The starting design is an antibody Fv modelled against a DUF3006 domain-containing protein from Clostridium. Its heavy-chain CDR3 lies across the target's strands and helical region, with the other heavy-chain loops and two light-chain loops around it.

Target: MRRSYIVDRIEGSFAVCEEEDGTMENISLEKIKGDIRDGVILLETCKGYFRVDEEKTREREKEVQDFMKGMWSDEE

Starting design: VH: QVQLVQSGAEVKKPGASVKVSCKASGYGSTLLFLTWVRQAPGQGLEWMGWIDPELGRANYAQRLQGRVTMTTDTSTSTAYMELRSLRSDDTAVYYCARVVVRFGPINGLRLDPWGQGTLVTVSS VL: DIQMTQSPSSLSASVGDRVTITCRASQSVSDDLNWYQQKPGKAPKLLISAASILRSGVPSRFSGSGSGTDFTLTISSLQPDDFATYYCQQGIIRFLTFGQGTKLEIK

Predicted complex (target, then binder):
Amino acid sequence: MRRSYIVDRIEGSFAVCEEEDGTMENISLEKIKGDIRDGVILLETCKGYFRVDEEKTREREKEVQDFMKGMWSDEE
Amino acid sequence: QVQLVQSGAEVKKPGASVKVSCKASGYGSTLLFLTWVRQAPGQGLEWMGWIDPELGRANYAQRLQGRVTMTTDTSTSTAYMELRSLRSDDTAVYYCARVVVRFGPINGLRLDPWGQGTLVTVSS
Amino acid sequence: DIQMTQSPSSLSASVGDRVTITCRASQSVSDDLNWYQQKPGKAPKLLISAASILRSGVPSRFSGSGSGTDFTLTISSLQPDDFATYYCQQGIIRFLTFGQGTKLEIK
Repeated sequence: MRRSYIVDRIEGSFAVCEEEDGTMENISLEKIKGDIRDGVILLETCKGYFRVDEEKTREREKEVQDFMKGMWSDEE
Repeated sequence: QVQLVQSGAEVKKPGASVKVSCKASGYGSTLLFLTWVRQAPGQGLEWMGWIDPELGRANYAQRLQGRVTMTTDTSTSTAYMELRSLRSDDTAVYYCARVVVRFGPINGLRLDPWGQGTLVTVSS
Repeated sequence: DIQMTQSPSSLSASVGDRVTITCRASQSVSDDLNWYQQKPGKAPKLLISAASILRSGVPSRFSGSGSGTDFTLTISSLQPDDFATYYCQQGIIRFLTFGQGTKLEIK
């Protein structure tokens, strides 16, 4: 019941979002509470309504940074 | 939304250097990982390297090692790619692109968006 | 390095045709395979990520499939706007590699 999405970009009145299973979905901005921007994690609070989860967003940013550091090893 | 705007076309002689810029705008996120890809006329896409914007550290394709330098200026949100000791076969369109890590299992990389490209022509 | 080999290198087709382009990796890339469309004078555009995920705004006539080493891009009914060069790209390791491209031309 509870789904999470990452915001890929903002287009007009919609956030273009990717769900963890790869599904792409446009979510109306008026149905999202919080500071909406690219890269934030949205959590469904009730059917069709969402909030920005700043803690999960920060956690993912760190995971991505750690993953990318593993790819940019000091030497090659 | 994220946009990448590159510097204009360049004409160079063999032995010279070129420095291409890529200015990024429109992100709400603090994470911006960039790569450079070039394309010679009528040819395919060739990956050139990555830049880690936080550490300012780059990883280059082996074929270009020693001739390429990638840097960033975080105060202007601009990345640079410099290619030295130019040869005629360095004639290409040079692209910057944002590296995006896959959502869900963090294991895949895709390039979106791309800059508009910068034509560098090396001729005597 | 993971080598990506596309087939065919070029293809002539008519509006309305069904087109299939293949990409083979020299070793498994799981489903971390992306497809790009490039028109002359333009930057590549991401069409499909993770082998089969259609990016937002890309027409539904495009589809992708495959995993491991063998992947396909399919256009179910070719439109005039689809005449372009298509590239696959593996994203599983830090040394990104592209297929050599498939040029799709009008017949």

All structures and binding effects here are computed, and confirming them would take experiments. Numbering is sequential along each chain, and residues without a heavy-chain or light-chain label belong to the target. Heavy-chain Phe103 sits between the strands and Arg60, heavy-chain Val101 rests on the helical Val64, Phe67 and Met68, and the heavy-chain CDR1 backbone hydrogen-bonds to Asp38.

The first variant changes heavy-chain tryptophan 50 to phenylalanine, heavy-chain phenylalanine 103 to tryptophan and light-chain serine 56 to glycine. The original residues contact, respectively, Trp72; a pocket of Tyr5, Ile6, Glu18, Glu19, Glu20, Ile41 and Arg60; and Arg9. Computed binding is essentially unchanged, and the starting design is kept. Heavy-chain Phe50 meets Met71, heavy-chain Trp103 fills much the same pocket, and the backbone bond to Arg9 survives. The pocket seems to accept a larger ring.

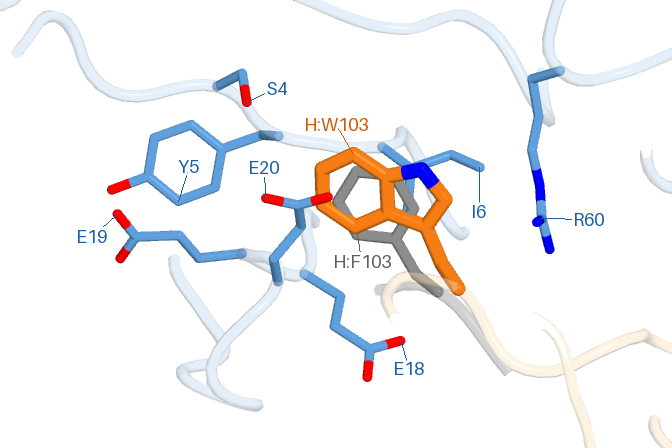
Heavy-chain phenylalanine 103 to tryptophan near Tyr5, Ile6 and Arg60, with the old side chain gray, the new one orange and target residues blue. The close-ups each come from a single predicted structure, whose polar contacts are dashed; only those that persist from model to model count as bonds in the text.

The next variant takes heavy-chain glycine 28 to glutamine, heavy-chain phenylalanine 103 to valine and light-chain isoleucine 93 to tyrosine. The glycine bonds to Asp38, the phenylalanine fills the pocket, and the isoleucine grazes Met71. Together the mutations are predicted to impair binding. The glutamine loses the Asp38 bond, the valine leaves the strands for Glu63 and Val64, and the tyrosine adds nothing. Emptying the pocket is a plausible cause, though not isolated.

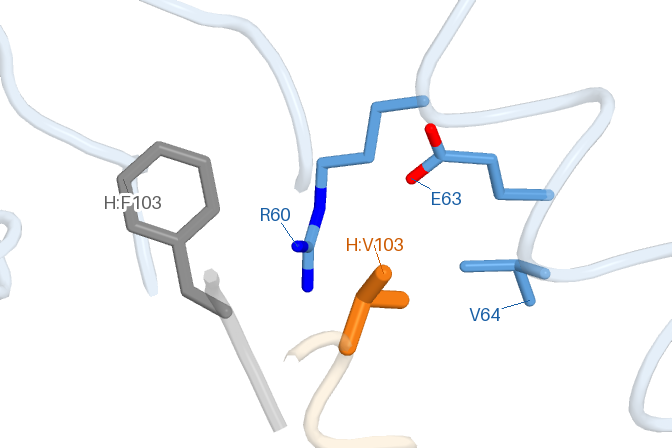
Heavy-chain phenylalanine 103 to valine near Arg60, Glu63 and Val64, with the old binder superimposed on the new pose.

Heavy-chain leucine 31 to valine is combined with phenylalanine 103 to tyrosine and glycine 104 to aspartate in the same chain. The leucine lies against Glu61, Val64 and Gln65, and the glycine brushes Glu20 beside the pocket-filling phenylalanine. Computed binding holds level, so the starting design stays. The tyrosine keeps the pocket and hydrogen-bonds to Ser4, and the aspartate meets Glu20, but the valine loses the helix. Gains and losses may cancel.

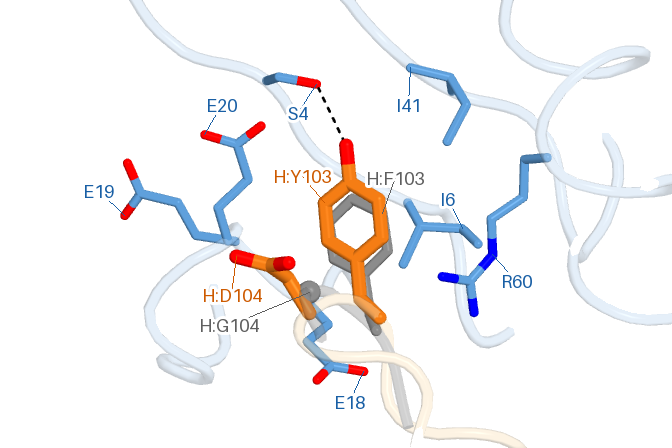
Heavy-chain phenylalanine 103 to tyrosine and glycine 104 to aspartate, with Ser4, Glu18, Glu20 and Arg60.

Heavy-chain glycine 28 to arginine replaces a residue whose only contact is its backbone bond to Asp38. Computed binding goes up, making this the best design so far and the base for subsequent variants. The arginine keeps that bond, forms a salt bridge with Asp35 and lies along Arg37, while heavy-chain Val2 and Tyr27 gain contacts with Arg9 and Asp38. This fuller grip on the acidic loop apparently outweighs the like charge of Arg37 and a lost salt bridge between light-chain Arg55 and Asp8.

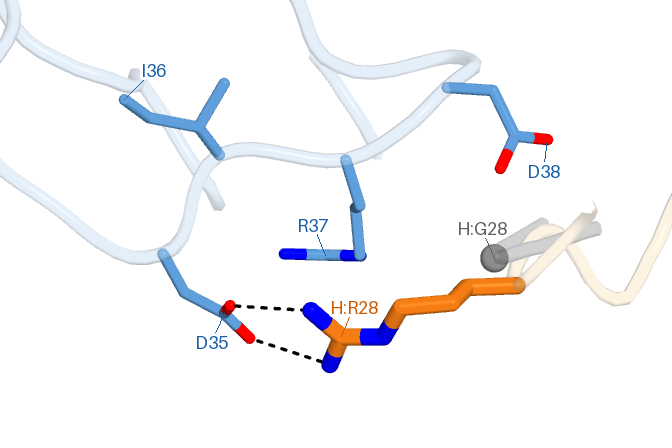
Heavy-chain glycine 28 to arginine beside Asp35, Arg37 and Asp38.

Heavy-chain phenylalanine 103 to methionine comes with light-chain isoleucine 92 to tyrosine and arginine 94 to tyrosine. The phenylalanine occupies the pocket, the isoleucine has no lasting contact, and the arginine rests on Met71. Computed binding goes down. The methionine no longer packs against Glu18, Glu19, Ile41 or Arg60, while the light-chain contacts are unchanged. A flexible chain probably fills this pocket less well than a ring.

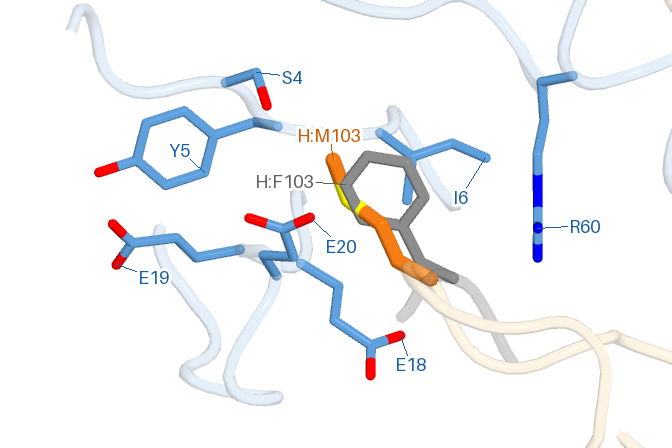
Heavy-chain phenylalanine 103 to methionine, with Ser4, Tyr5, Ile6 and Glu20.

Heavy-chain valine 101 to phenylalanine enlarges a residue that covers Val64, Phe67 and Met68 and bonds through its backbone to Arg60. No appreciable change in binding is predicted, and the valine is retained. The ring reaches the same partners, suggesting that this hydrophobic patch tolerates extra bulk without rewarding it.

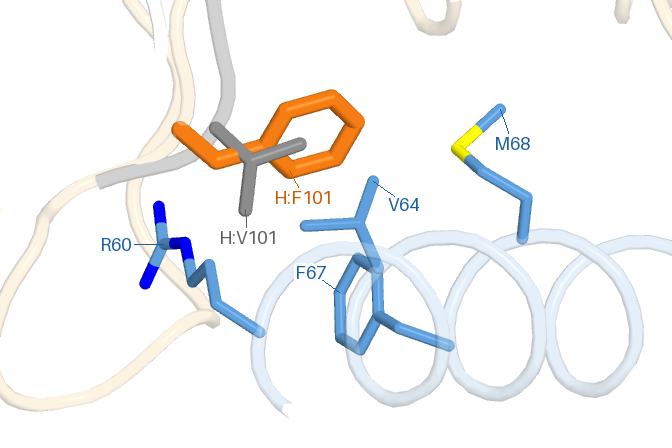
Heavy-chain valine 101 to phenylalanine, with Arg60, Val64, Phe67 and Met68.

Heavy-chain leucine 109 to glycine removes a side chain that skims Phe67, Met68 and Met71. The mutation is predicted to impair binding. The glycine makes no stable contact, and heavy-chain Val101 loses Phe67. The leucine may brace the loop against the helix, whereas glycine would leave it more flexible.

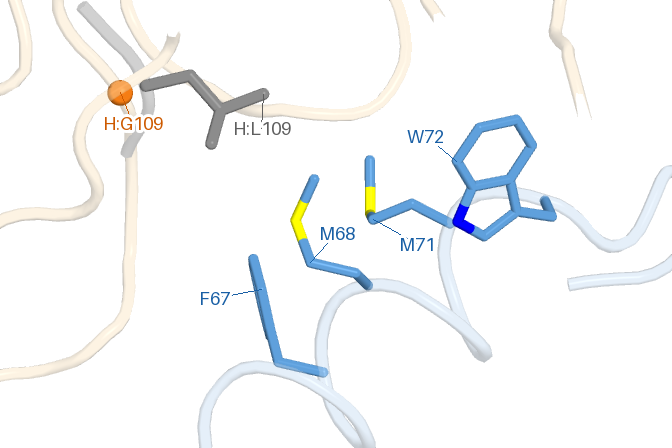
Heavy-chain leucine 109 to glycine near Phe67, Met68 and Met71.

Another variant joins heavy-chain valine 99 to tyrosine with light-chain arginine 55 to isoleucine and glycine 91 to leucine. The valine grazes Met68, the arginine lies on Met24, and the glycine has no regular partner. Computed binding falls. The tyrosine now packs against Met68 and the leucine against Phe67 and Met71, while the isoleucine hardly reaches Met24. The contacts do not readily explain the decline, but added hydrophobic contact is evidently no guarantee of a predicted gain.

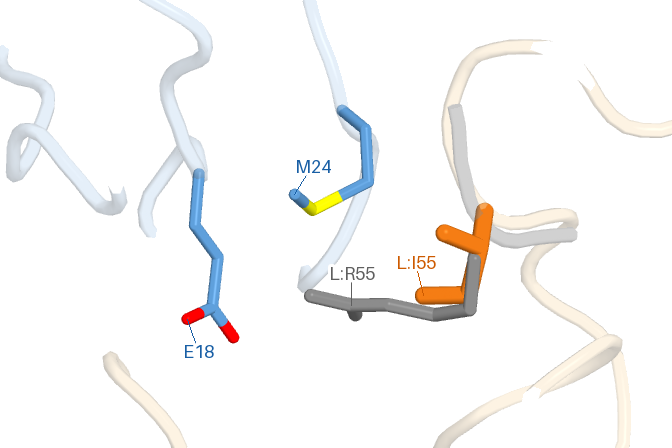
Light-chain arginine 55 to isoleucine, with Glu18 and Met24.

Heavy-chain arginine 28 to glycine and arginine 102 to glycine accompany light-chain arginine 94 to lysine. The three arginines respectively grip the Asp35 loop, brush Glu18 and Arg60, and rest on Met71. The prediction is for impaired binding. The Asp35 salt bridge disappears, both glycines make backbone bonds, and the lysine stays on Met71. Reversing the earlier favorable mutation probably accounts for at least part of the loss.

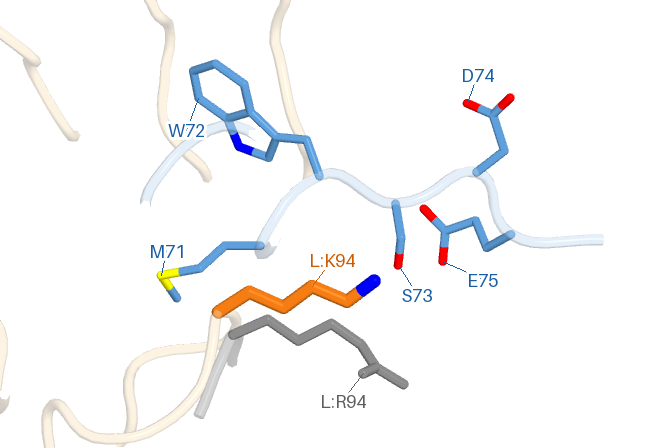
Light-chain arginine 94 to lysine near Met71, Trp72 and Asp74.

Three heavy-chain mutations follow: arginine 28 to tryptophan, leucine 31 to threonine and glycine 104 to aspartate. The arginine pairs with Asp35, the leucine touches Glu61 and Gln65, and the glycine skims Glu20. Computed binding drops. The threonine contacts Glu61 and Val64 and the aspartate Glu20, but the tryptophan finds no partner and heavy-chain Ser29 lets go of Asp38. Release of the acidic loop is the likeliest explanation.

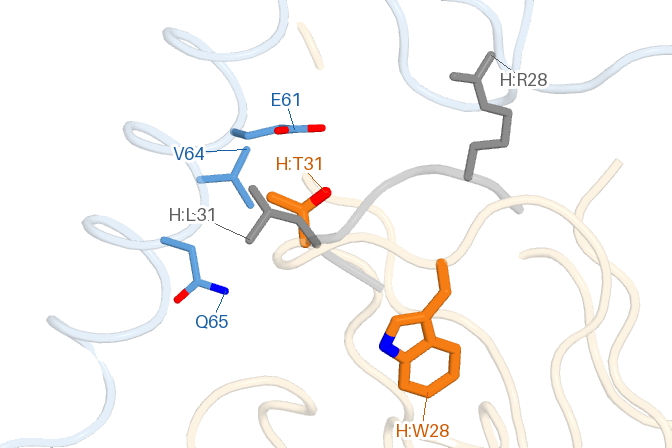
Heavy-chain arginine 28 to tryptophan and leucine 31 to threonine, with Glu61, Val64 and Gln65 and the old binder overlaid on the new pose.

Heavy-chain arginine 28 to lysine and serine 29 to arginine are tried with light-chain arginine 94 to valine. Beforehand, these positions engage Asp35, Asp38 and Met71, respectively. This set is predicted to impair binding. The valine keeps Met71, but the lysine lies on Arg37 without bridging to Asp35, and both heavy-chain positions lose their backbone bonds to Asp38. Positive charge alone seems insufficient to hold this loop.

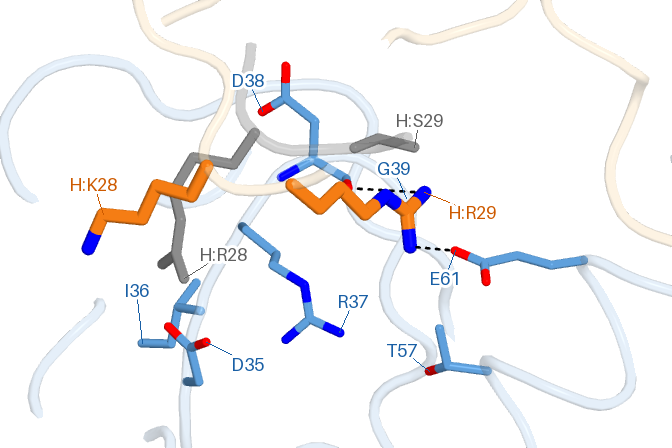
Heavy-chain arginine 28 to lysine and serine 29 to arginine, with Asp35, Arg37 and Asp38.

Heavy-chain arginine 57 to tyrosine alters a residue with no persistent target contact in the best design so far. Computed binding stays about the same, and the mutation is not kept. The tyrosine also remains unengaged, which probably explains the indifference.

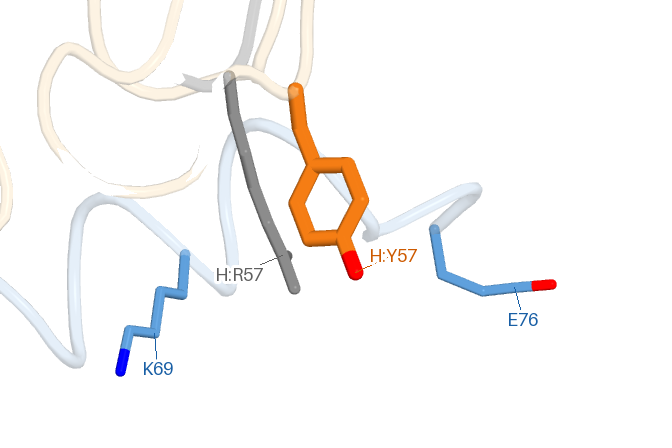
Heavy-chain arginine 57 to tyrosine, with Lys69 and Glu76.

A further variant changes heavy-chain asparagine 59 to phenylalanine, arginine 98 to glutamine and valine 100 to leucine. The asparagine touches Trp72, and the arginine forms a salt bridge with Asp8, which the valine grazes. Here computed binding goes down. The phenylalanine and leucine repeat the old contacts, but the glutamine loses Asp8, and heavy-chain Arg28 loses its bond to Asp38. The missing charge pair is a likely contributor.

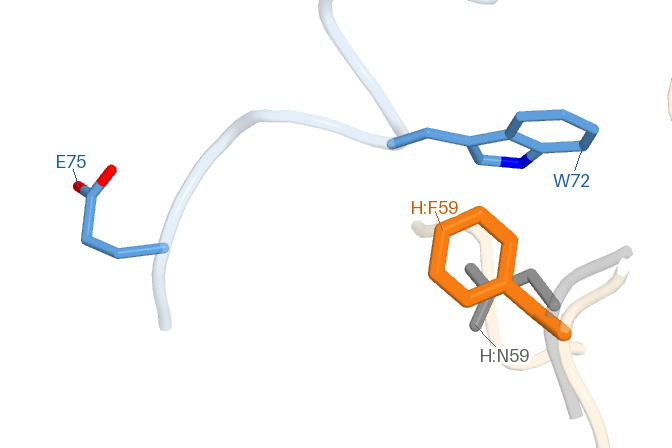
Heavy-chain asparagine 59 to phenylalanine near Trp72 and Glu75.

Heavy-chain serine 29 to tyrosine replaces a residue that nestles against Asp38 and bonds to it through the backbone. This is predicted to impair binding. The tyrosine holds no contact, and heavy-chain Tyr27 and Arg28 also lose their hold on Asp38. As with arginine at this position, a large side chain appears to prevent the loops from meeting closely.

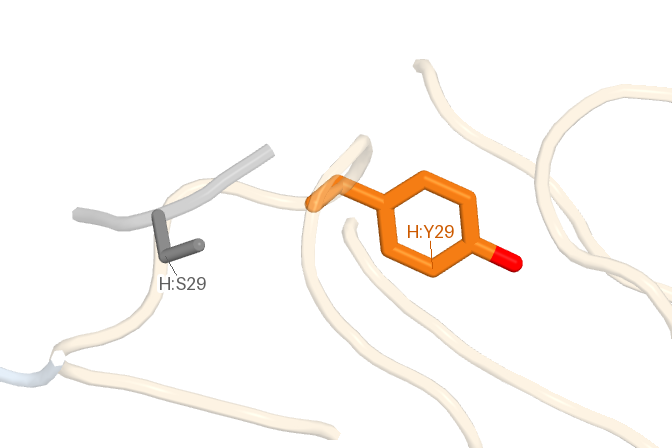
Heavy-chain serine 29 to tyrosine, with the old binder overlaid on the new pose and no target residue near enough to draw.

Three light-chain mutations come together: isoleucine 53 to phenylalanine, arginine 55 to glutamine and arginine 94 to lysine. The original residues rest on Gly22, Met24 and Met71, respectively. The combination is predicted to improve binding and becomes the best design so far. The phenylalanine spreads over Asp21, Gly22 and Thr23, the glutamine only brushes Met24, and the lysine forms a salt bridge with Asp74. Heavy-chain Asp112 also pairs with Arg9. Broader packing and the new charge pairs may both help, but no mutation is isolated, and the same lysine makes no such bridge in the earlier variant.

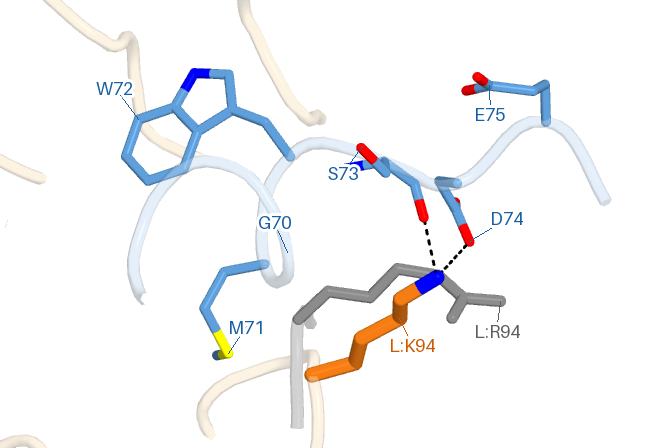
Light-chain arginine 94 to lysine, with Met71, Asp74 and Glu75.

On this base, heavy-chain arginine 57 to lysine joins heavy-chain valine 101 to phenylalanine and arginine 102 to leucine. The first arginine grazes Trp72, the valine covers the helical patch and bonds to Arg60, and the second arginine skims Glu18 and Arg60. Computed binding goes down sharply. The lysine meets Trp72, the new ring keeps the patch and the leucine bonds to Arg60, but heavy-chain Phe101 and Phe103 lose their Arg60 contacts. Since single mutations at the first two positions are neutral on the earlier base, suspicion falls on the loss of heavy-chain Arg102, or on the adjacent mutations jointly reshaping the loop.

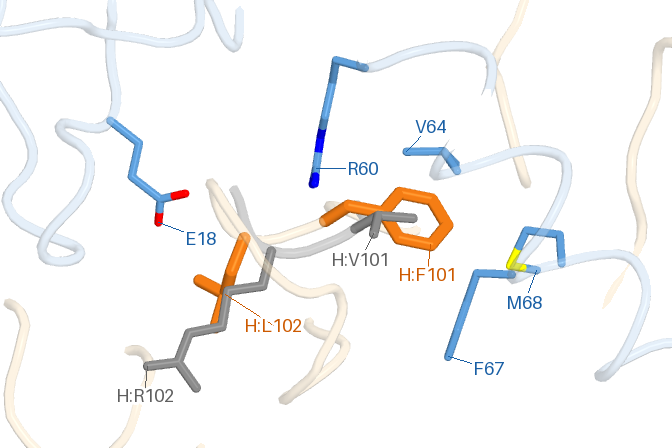
Heavy-chain valine 101 to phenylalanine and arginine 102 to leucine, with Glu18, Arg60, Val64 and Phe67.

The best design overall carries heavy-chain glycine 28 to arginine plus light-chain isoleucine 53 to phenylalanine, arginine 55 to glutamine and arginine 94 to lysine. Its computed binding is far above that of the starting design, and its interface is predicted with confidence.

Final design: VH: QVQLVQSGAEVKKPGASVKVSCKASGYRSTLLFLTWVRQAPGQGLEWMGWIDPELGRANYAQRLQGRVTMTTDTSTSTAYMELRSLRSDDTAVYYCARVVVRFGPINGLRLDPWGQGTLVTVSS VL: DIQMTQSPSSLSASVGDRVTITCRASQSVSDDLNWYQQKPGKAPKLLISAASFLQSGVPSRFSGSGSGTDFTLTISSLQPDDFATYYCQQGIIKFLTFGQGTKLEIK

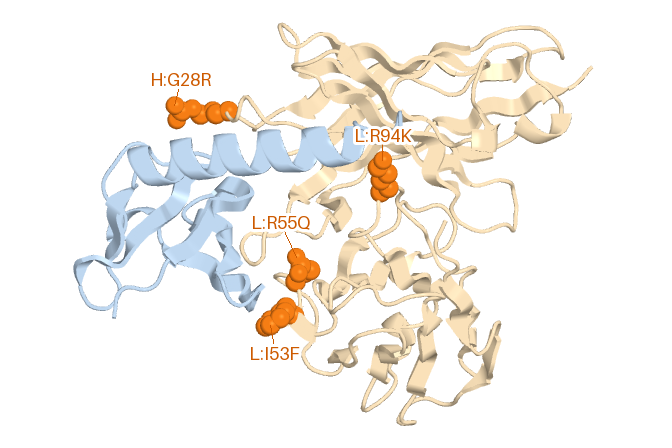
The whole final complex, with the target pale blue, the binder pale orange and side chains that differ from the start as orange spheres.

The predictions favor an aromatic ring at heavy-chain 103, between the strands and Arg60, and a hydrophobic side chain at heavy-chain 101 over Val64, Phe67 and Met68, apparently supported by heavy-chain Leu109. At the acidic loop they favor heavy-chain Arg28 reaching Asp35, with the small heavy-chain Ser29 allowing backbone bonds to Asp38. Evidence from combined mutations, which is less certain, supports heavy-chain Arg98 against Asp8, retention of heavy-chain Arg102, light-chain Phe53 over Gly22 and light-chain Lys94 near Asp74. The predictions argue against non-aromatic residues in the pocket, bulk at heavy-chain 29, and trimming heavy-chain CDR3 side chains merely because they make little direct contact with the target.